# A helical minibinder on the strand face of a DUF4783 protein

The surface this binder covers is made mostly of β-strands, on a DUF4783 domain-containing protein from Bacteroidota. Aromatic and aliphatic side chains lie across it, bordered by charged and polar residues and a short loop.

Target sequence: MKKLFFFTILLSSTMAMAPAQNDNLSDITAAISAGNADALGKYFDEHVEVAVKDTEQTYSKAEAVKVVKNFFAKNKPTNFKQVHQGASKGQDSKYVIGNLSASTGSFRVYVFMKVSGGKTVIQEIRFD

Starting binder sequence: SLDQAFRDLRAIYRFRKTFVDSLLDQGLTPEEIQEGFEDFMRDVLEHIIRDSEVDEEEREELEEYAEDMQEQFNEFVEERAQ

The two are predicted to dock like this:
């Protein structure tokens, strides 16, 4: 009887882990690693700056998905390693920087995000 | 590498500038925005220095660059606040 009571309390403590509270970053990095531009595009803002090497342009969400899909088709991802991430004080923006290994070589990837109303959207993605 | 560290800092700087007008419209003071950038860039710089395997001279170059970025950012915020 008393053992079940203590066990329940311990489970409640472990289930309160904060990492699952805002999981958009893990979904975004997984989409990049898989080369899944459609999944990534779910997080695009209405207008997104997409940069590939020395070329950058602002696209609609739908066109940004096409641009990124073409990039992944030409440079098929094999691995994405997150190097660092951060959030602004007050949590109004986030970023992820990582190294993408692809069939054609390596790219430095920058994902710049706005947070509004608890929702994370990609405003800029760069493949350098 | 040192070149990559500079590129990372420049990319982050450019991105943070895009928020200044929105933050002012939300009622943050220029000082609050400038302090937020300082705290943010200090954390970024620590990660970049750790990850880049830079020597002492290269670290000092990155730190000087970050100080120049802070000064430029502070001026930009004050310009936008007028």
């Amino acid at each position: 009887m008393k053992k079940l009571f203590f066990f329940t309390i311990l489970l409640s403590s472990t289930m309160a882990m904060a990492p699952a509270q805002n999981d958009n970053l893990s979904d975004i990095t997984a989409a990049i690693s898989a080369g899944n531009a459609d999944a990534l595009g779910k997080y695009f803002d209405e207008h997104v700056e997409v940069a590939v090497k020395d070329t950058e342009q602002t696209y609609s969400k739908a066109e940004a998905v096409k641009v990124v899909k073409n990039f992944f088709a030409k440079n098929k991802p094999t691995n994405f390693k997150q190097v660092h991430q951060g959030a602004s004080k007050g949590q109004d923006s986030k970023y992820v920087i990582g190294n993408l290994s692809a069939s054609t070589g390596s790219f430095r990837v920058y994902v710049f995000m706005k947070v509004s109303g608890g929702k994370t959207v990609i405003q800029e993605i760069r493949f350098d | 590498s040192l070149d990559q560290a500079f590129r990372d800092l420049r990319a982050i700087y450019r991105f943070r500038k895009t928020f200044v007008d929105s933050l002012l419209d939300q009622g943050l003071t220029p000082e609050e925005i400038q302090e937020g950038f300082e705290d943010f860039m200090r954390d970024v710089l620590e990660h970049i220095i750790r990850d880049s395997e830079v020597d002492e001279e290269e670290r000092e170059e990155l730190e000087e660059y970050a100080e120049d970025m802070q000064e430029q950012f502070n001026e930009f915020v004050e310009e936008r606040a007028q």

The binder has 82 residues, so any higher residue number belongs to the target. Helix 1 of the binder lies over target Ile97, Tyr110 and Phe112, while helix 2 covers His84, Ser88 and Tyr95. Every structure and outcome here is computed, and nothing about binding has been measured. Each variant is built on the current lead, the best design so far, and compared with it.

## Helix 1 over Tyr110 and Phe112

Ala11Gly is expected to help. The binder's alanine packs against target Tyr110 and Phe112, whereas glycine only grazes Tyr110 and Arg126. The binder shifts: its Phe15 gains contact with Tyr110, and its Arg14 trades a salt bridge to Glu124 for one to Asp128. Glycine usually costs helix stability, but losing the methyl group may let this helix settle better against the strands. This variant becomes the current lead.

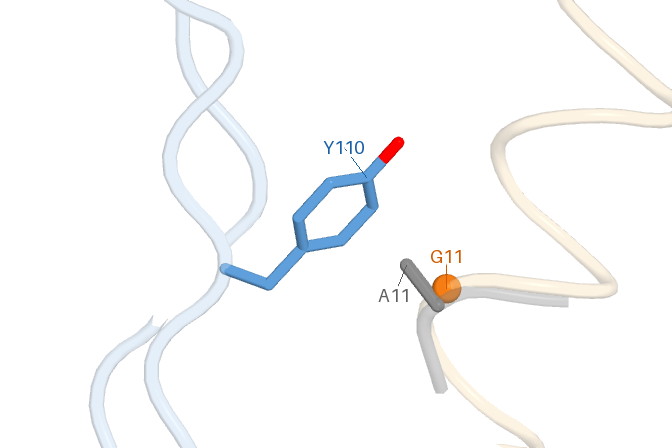
Ala11Gly beside target Tyr110, with the old binder laid onto the new pose, the old side chain in gray, the new one in orange and target residues in blue. In every panel, a dashed line is a polar contact in that particular model; the text goes by what most predictions agree on, which may be fewer bonds.

Phe15Ile with Ile48Ser ranks far lower. The binder's phenylalanine reaches Tyr110, Val111, Phe112, Glu124 and Arg126, and of these isoleucine keeps just Phe112 and Glu124. On helix 2, serine gives up the packing of Ile48 against His84. Both edits remove hydrophobic contact, so the blame cannot be assigned to either alone.

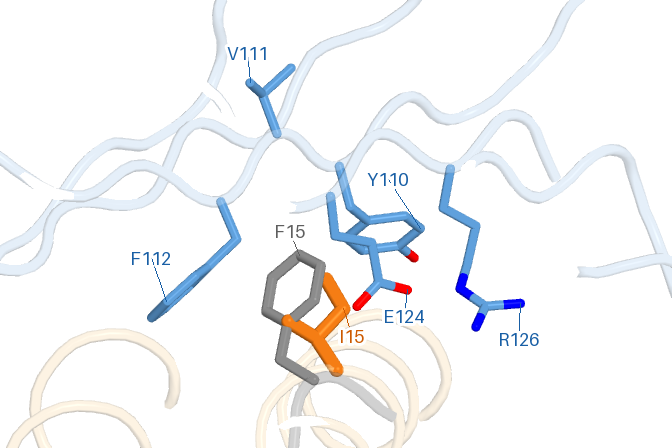
Phe15Ile with target Tyr110, Val111, Phe112, Glu124 and Arg126.

For Phe15Val with His47Thr, the predicted effect is also strongly negative. Valine retains the same reduced footprint as isoleucine, and the pose moves. Binder residue 47 exchanges a hydrogen bond to the backbone of Gln85 for one to Tyr95. The result is again confounded, but it suggests that a short, branched side chain cannot cover what the ring at position 15 does.

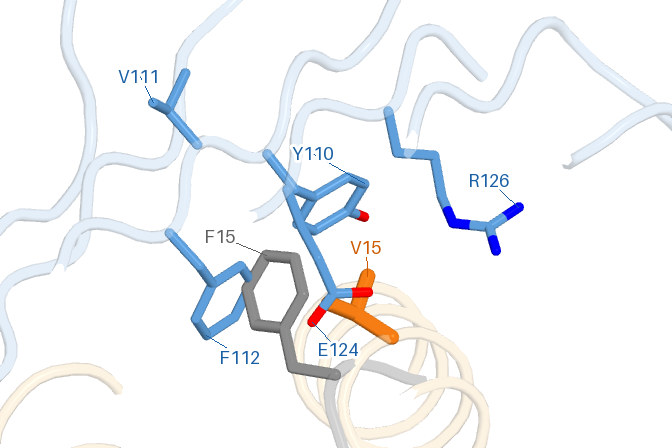
Phe15Val with target Tyr110, Val111, Phe112, Glu124 and Arg126.

## Contacts around His84, Tyr95 and Gln123

Together, Ser22Gln, Asp51Leu and Arg59Met are predicted to destabilize the complex severely. The binder's Ser22 hydrogen-bonds to Gln123, which the longer glutamine hardly reaches. Leu51 packs on Val83 and His84 but cannot make the aspartate's hydrogen bond to His84. Position 59 has no stable target contact in either form. The lost hydrogen bonds may matter, as may a shift in pose that takes binder Phe15 off Tyr110.

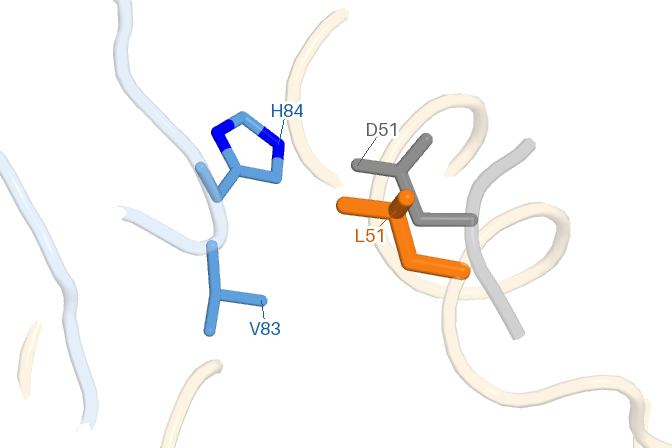
Asp51Leu beside target Val83 and His84.

Val44Ser ranks lower. The binder's valine packs against Tyr95, and serine replaces that packing with a hydrogen bond. The binder moves as well, losing the contacts of Phe15 with Tyr110 and Arg14 with Asp128. A hydroxyl, which also has to shed water to bind, seems a poor exchange for nonpolar contact with this tyrosine.

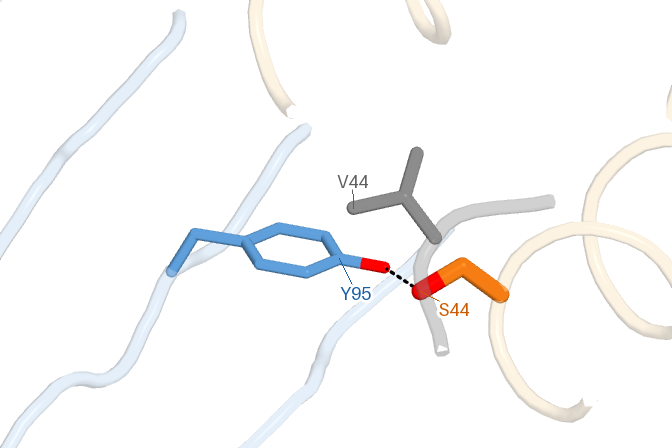
Val44Ser against target Tyr95.

Phe19Asn is expected to hurt badly. The binder's ring rests on target Phe112, while the small, polar asparagine hydrogen-bonds to Ser93 instead. Once more the pose shifts and Phe15 leaves Tyr110. Phe19 probably both buries Phe112 and helps hold helix 1 in register.

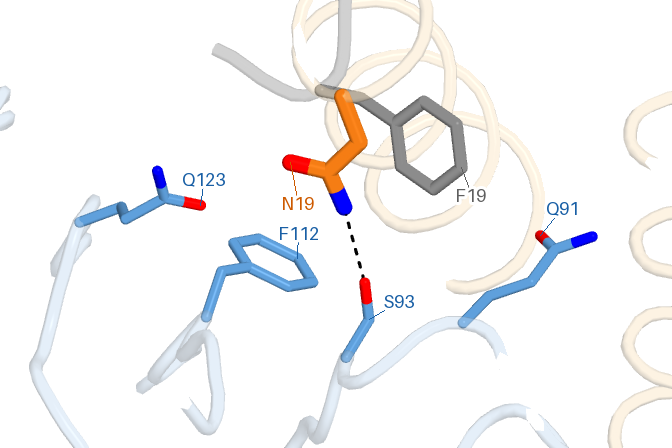
Phe19Asn with target Gln91, Ser93, Phe112 and Gln123.

Arg7His leaves the ranking essentially unchanged. The binder's arginine only brushes Tyr110, and histidine forms a hydrogen bond to Asp128. An exposed bond at the rim may be worth little more than the bonds to water it replaces. The current lead keeps Arg7.

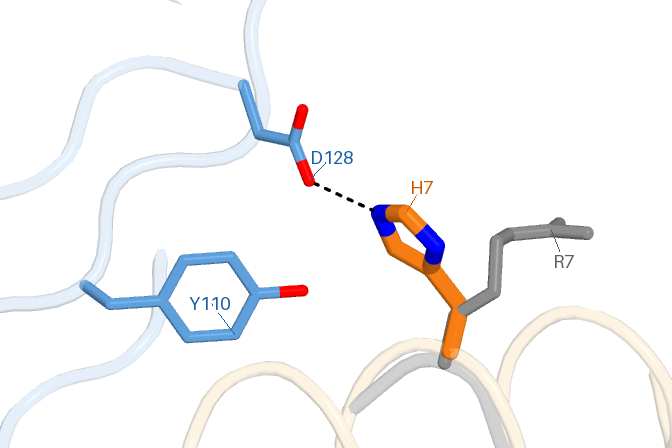
Arg7His near target Tyr110 and Asp128.

With His47Glu, the predicted effect is positive. The binder's histidine hydrogen-bonds to the backbone of Gln85, whereas glutamate packs against His84. That backbone bond is evidently dispensable, and contact with the His84 ring may suit this position better. Glu47 joins Gly11 in the current lead.

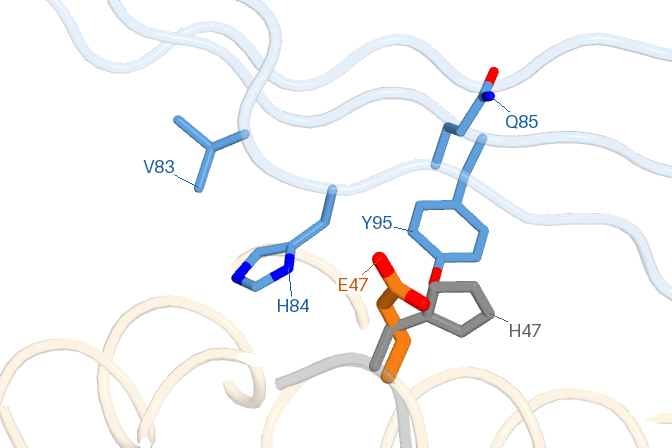
His47Glu with target Val83, His84, Gln85 and Tyr95.

## The exposed flanks and the center of helix 1

Lys17Tyr ranks far lower. The binder's lysine makes only glancing contact with target Thr58, and tyrosine makes no lasting contact at all. The local change does not explain so large a penalty, although the pose shifts and binder Phe15 loses Tyr110 and Val111.

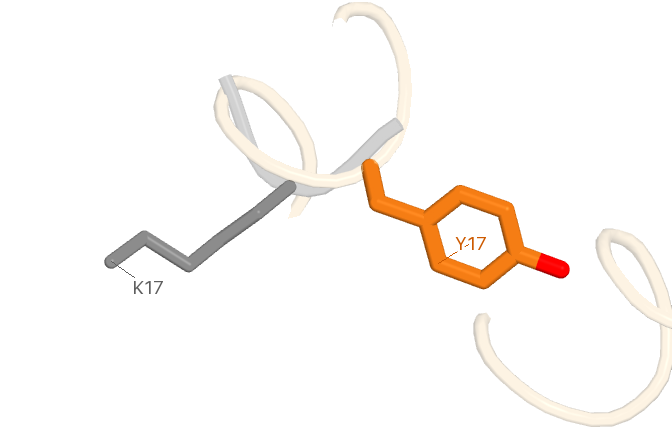
Lys17Tyr, with the old binder laid onto the new pose and no target residue close enough to draw.

The pair Asp25Glu and Asp68Glu is expected to hurt a great deal. Both edits preserve charge, and neither binder position holds a contact with the target before or after. The contacts offer no explanation.

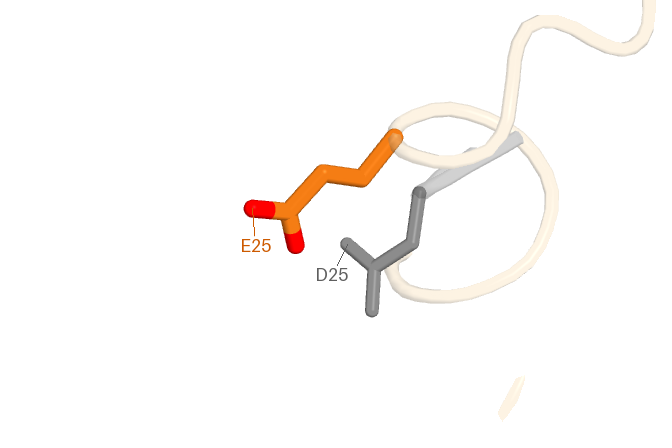
Asp25Glu, with no target residue close enough to draw.

Phe15Gln is predicted to destabilize the complex strongly. Glutamine still packs on Phe112 and adds a hydrogen bond to Gln123, but gives up Tyr110, Val111, Glu124 and Arg126. As the binder shifts, its Thr18 also comes away from Phe112, Gln123 and Glu124. This edit isolates position 15, and together with the isoleucine and valine variants it points to a need for the broad aromatic ring.

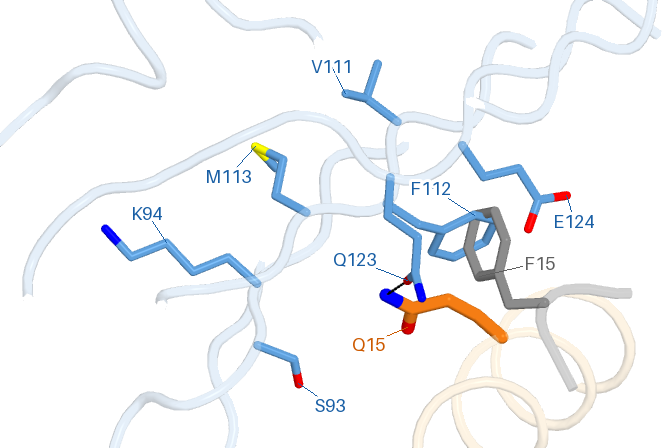
Phe15Gln among target residues including Val111, Phe112, Gln123 and Glu124.

## The polar rim and the Gln91 loop

Arg14Lys with Asp51Thr ranks higher. Like arginine, the binder's lysine packs against Arg126 despite their like charges, and threonine preserves both the packing and the hydrogen bond with His84. The visible gains are elsewhere, as binder Asp8 picks up a hydrogen bond to His84 and packing against Tyr110. The pair may permit a slightly better fit, though neither edit can be credited separately. Both enter the current lead.

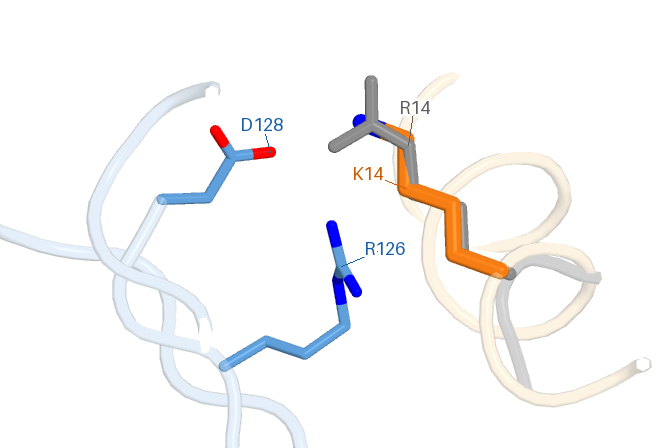
Arg14Lys beside target Arg126 and Asp128.

Ala5Ser, Leu23Gly and Ser52Asp are together predicted to stabilize the complex. Binder position 5 stays clear of the target. Asp52 hydrogen-bonds to His84, where serine had no stable contact, and Gly23 just reaches Gln91, which leucine did not. Binder Phe19 and Leu28 now pack on Gln91 too, and the Phe19 backbone hydrogen-bonds to it, while some contacts go, including the bond from Asp8 to His84. Either room for the loop or the new bond from Asp52 could account for the gain. All three edits are carried forward.

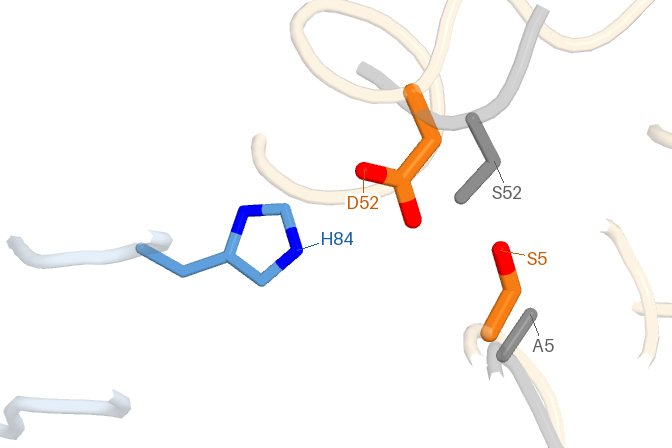
Ser52Asp and Ala5Ser, with target His84.

The predicted effect of Gln4Asn, Gly23Ile and Gly36Phe is strongly negative. The shorter Asn4 loses the binder's packing against Arg108. Ile23 makes no more contact with Gln91 than glycine does, and Phe36 packs on Gln91 where glycine only skims Gly90. Meanwhile binder Phe19 loses its hold on Gln91, and Lys14 its salt bridge to Asp128. The added bulk may crowd the loop, but the edits cannot be separated.

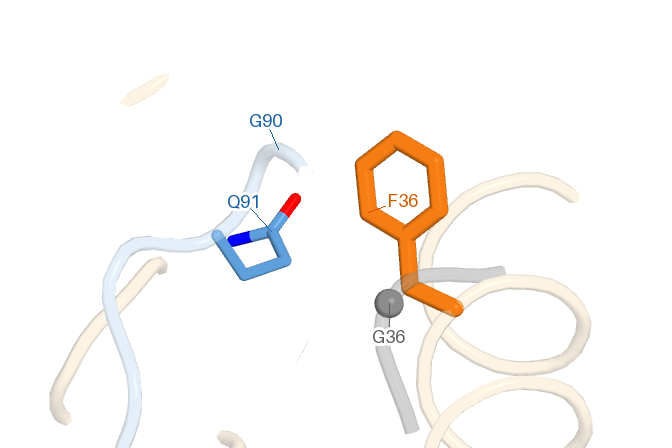
Gly36Phe beside target Gly90 and Gln91.

## The patches at His84 and Glu124

Glu47Phe ranks about level with the current lead. The binder's glutamate packs on His84 and, in this lead, Tyr95, while phenylalanine packs on His84 and Val83. Elsewhere gains and losses appear to cancel: binder Ile12, for example, swaps Ile97 for Tyr95. That such different side chains perform alike suggests that position 47 contributes through packing on His84 more than through charge. Glu47 stays.

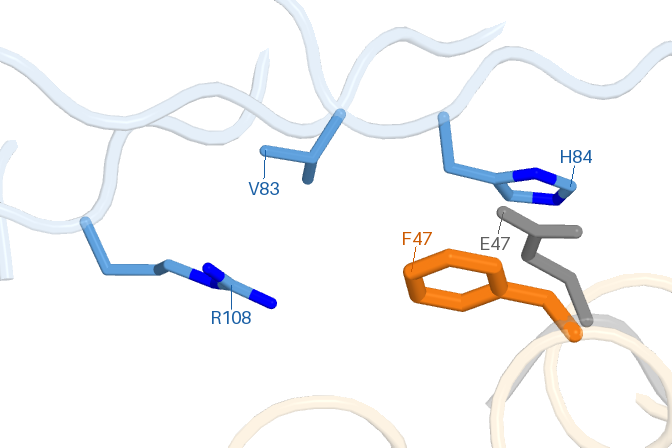
Glu47Phe with target Val83, His84 and Arg108, the old binder laid onto the new pose.

Thr18Tyr is expected to hurt substantially. The binder's threonine fits against Phe112, Gln123 and Glu124, hydrogen-bonding to the glutamate. Tyrosine keeps Phe112 and Gln123 and reaches Lys114, but loses Glu124 altogether. The salt bridge from Lys14 and the backbone bond from Phe19 also go, suggesting that the ring is too large to fit without disturbing its neighbors.

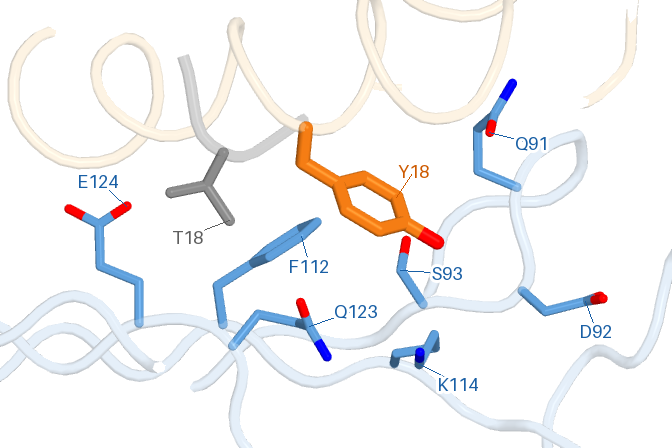
Thr18Tyr among target residues including Phe112, Lys114, Gln123 and Glu124.

Thr18Glu also ranks lower, though by less. Glutamate keeps the threonine's packing partners but loses the hydrogen bond to Glu124, and brings negative charge close to target Glu49 and Glu124. Binder Ser22 loses its bond to Gln123 as well. Both replacements fit the idea that position 18 needs a compact hydrogen-bond donor, with repulsion a likely added cost for glutamate.

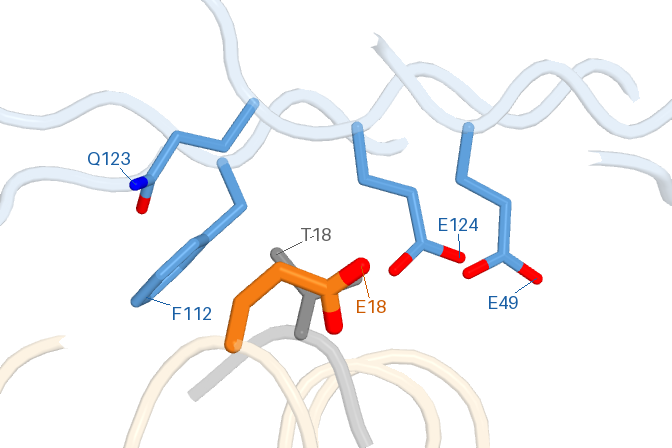
Thr18Glu with target Glu49, Phe112, Gln123 and Glu124.

## What this surface asks of a binder

The best design carries Ala5Ser, Ala11Gly, Arg14Lys, Leu23Gly, His47Glu, Asp51Thr and Ser52Asp. It ranks far higher than the starting binder, and its interface is predicted with confidence.

Final binder sequence: SLDQSFRDLRGIYKFRKTFVDSGLDQGLTPEEIQEGFEDFMRDVLEEIIRTDEVDEEEREELEEYAEDMQEQFNEFVEERAQ

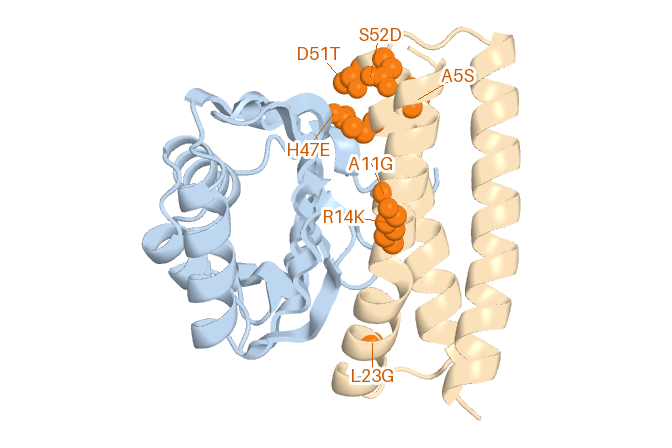
The whole final complex, with the target in pale blue, the binder in pale orange and the side chains that differ from the start as orange spheres.

The predictions favor a hydrophobic center, with binder Phe15 spread across target Tyr110 to Phe112, Phe19 on Phe112, and a nonpolar residue such as Val44 on Tyr95. Glycine is preferred to alanine at binder position 11, and position 18 does best with a small donor such as threonine facing Glu124. Binder Ile12 on Ile97, Phe40 on Tyr95 and Phe112, and Asp8 paired with Arg108 complete the modelled interface, though they were never varied.

At the edges, the favored design surrounds His84 with packing from binder positions 47 and 48 and hydrogen bonds from Thr51 and Asp52. Glutamate and phenylalanine serve about equally at 47. Lys14 pairs with Asp128, Ser22 bonds to Gln123, and glycines at 23 and 36 leave space by the Gln91 loop, although the evidence for these comes from combined edits.

The predictions argue against trading central packing for a hydrogen bond, against bulk or negative charge at position 18, and, more tentatively, against crowding the loop. They also call for care outside the interface, where even conservative edits can rank far lower.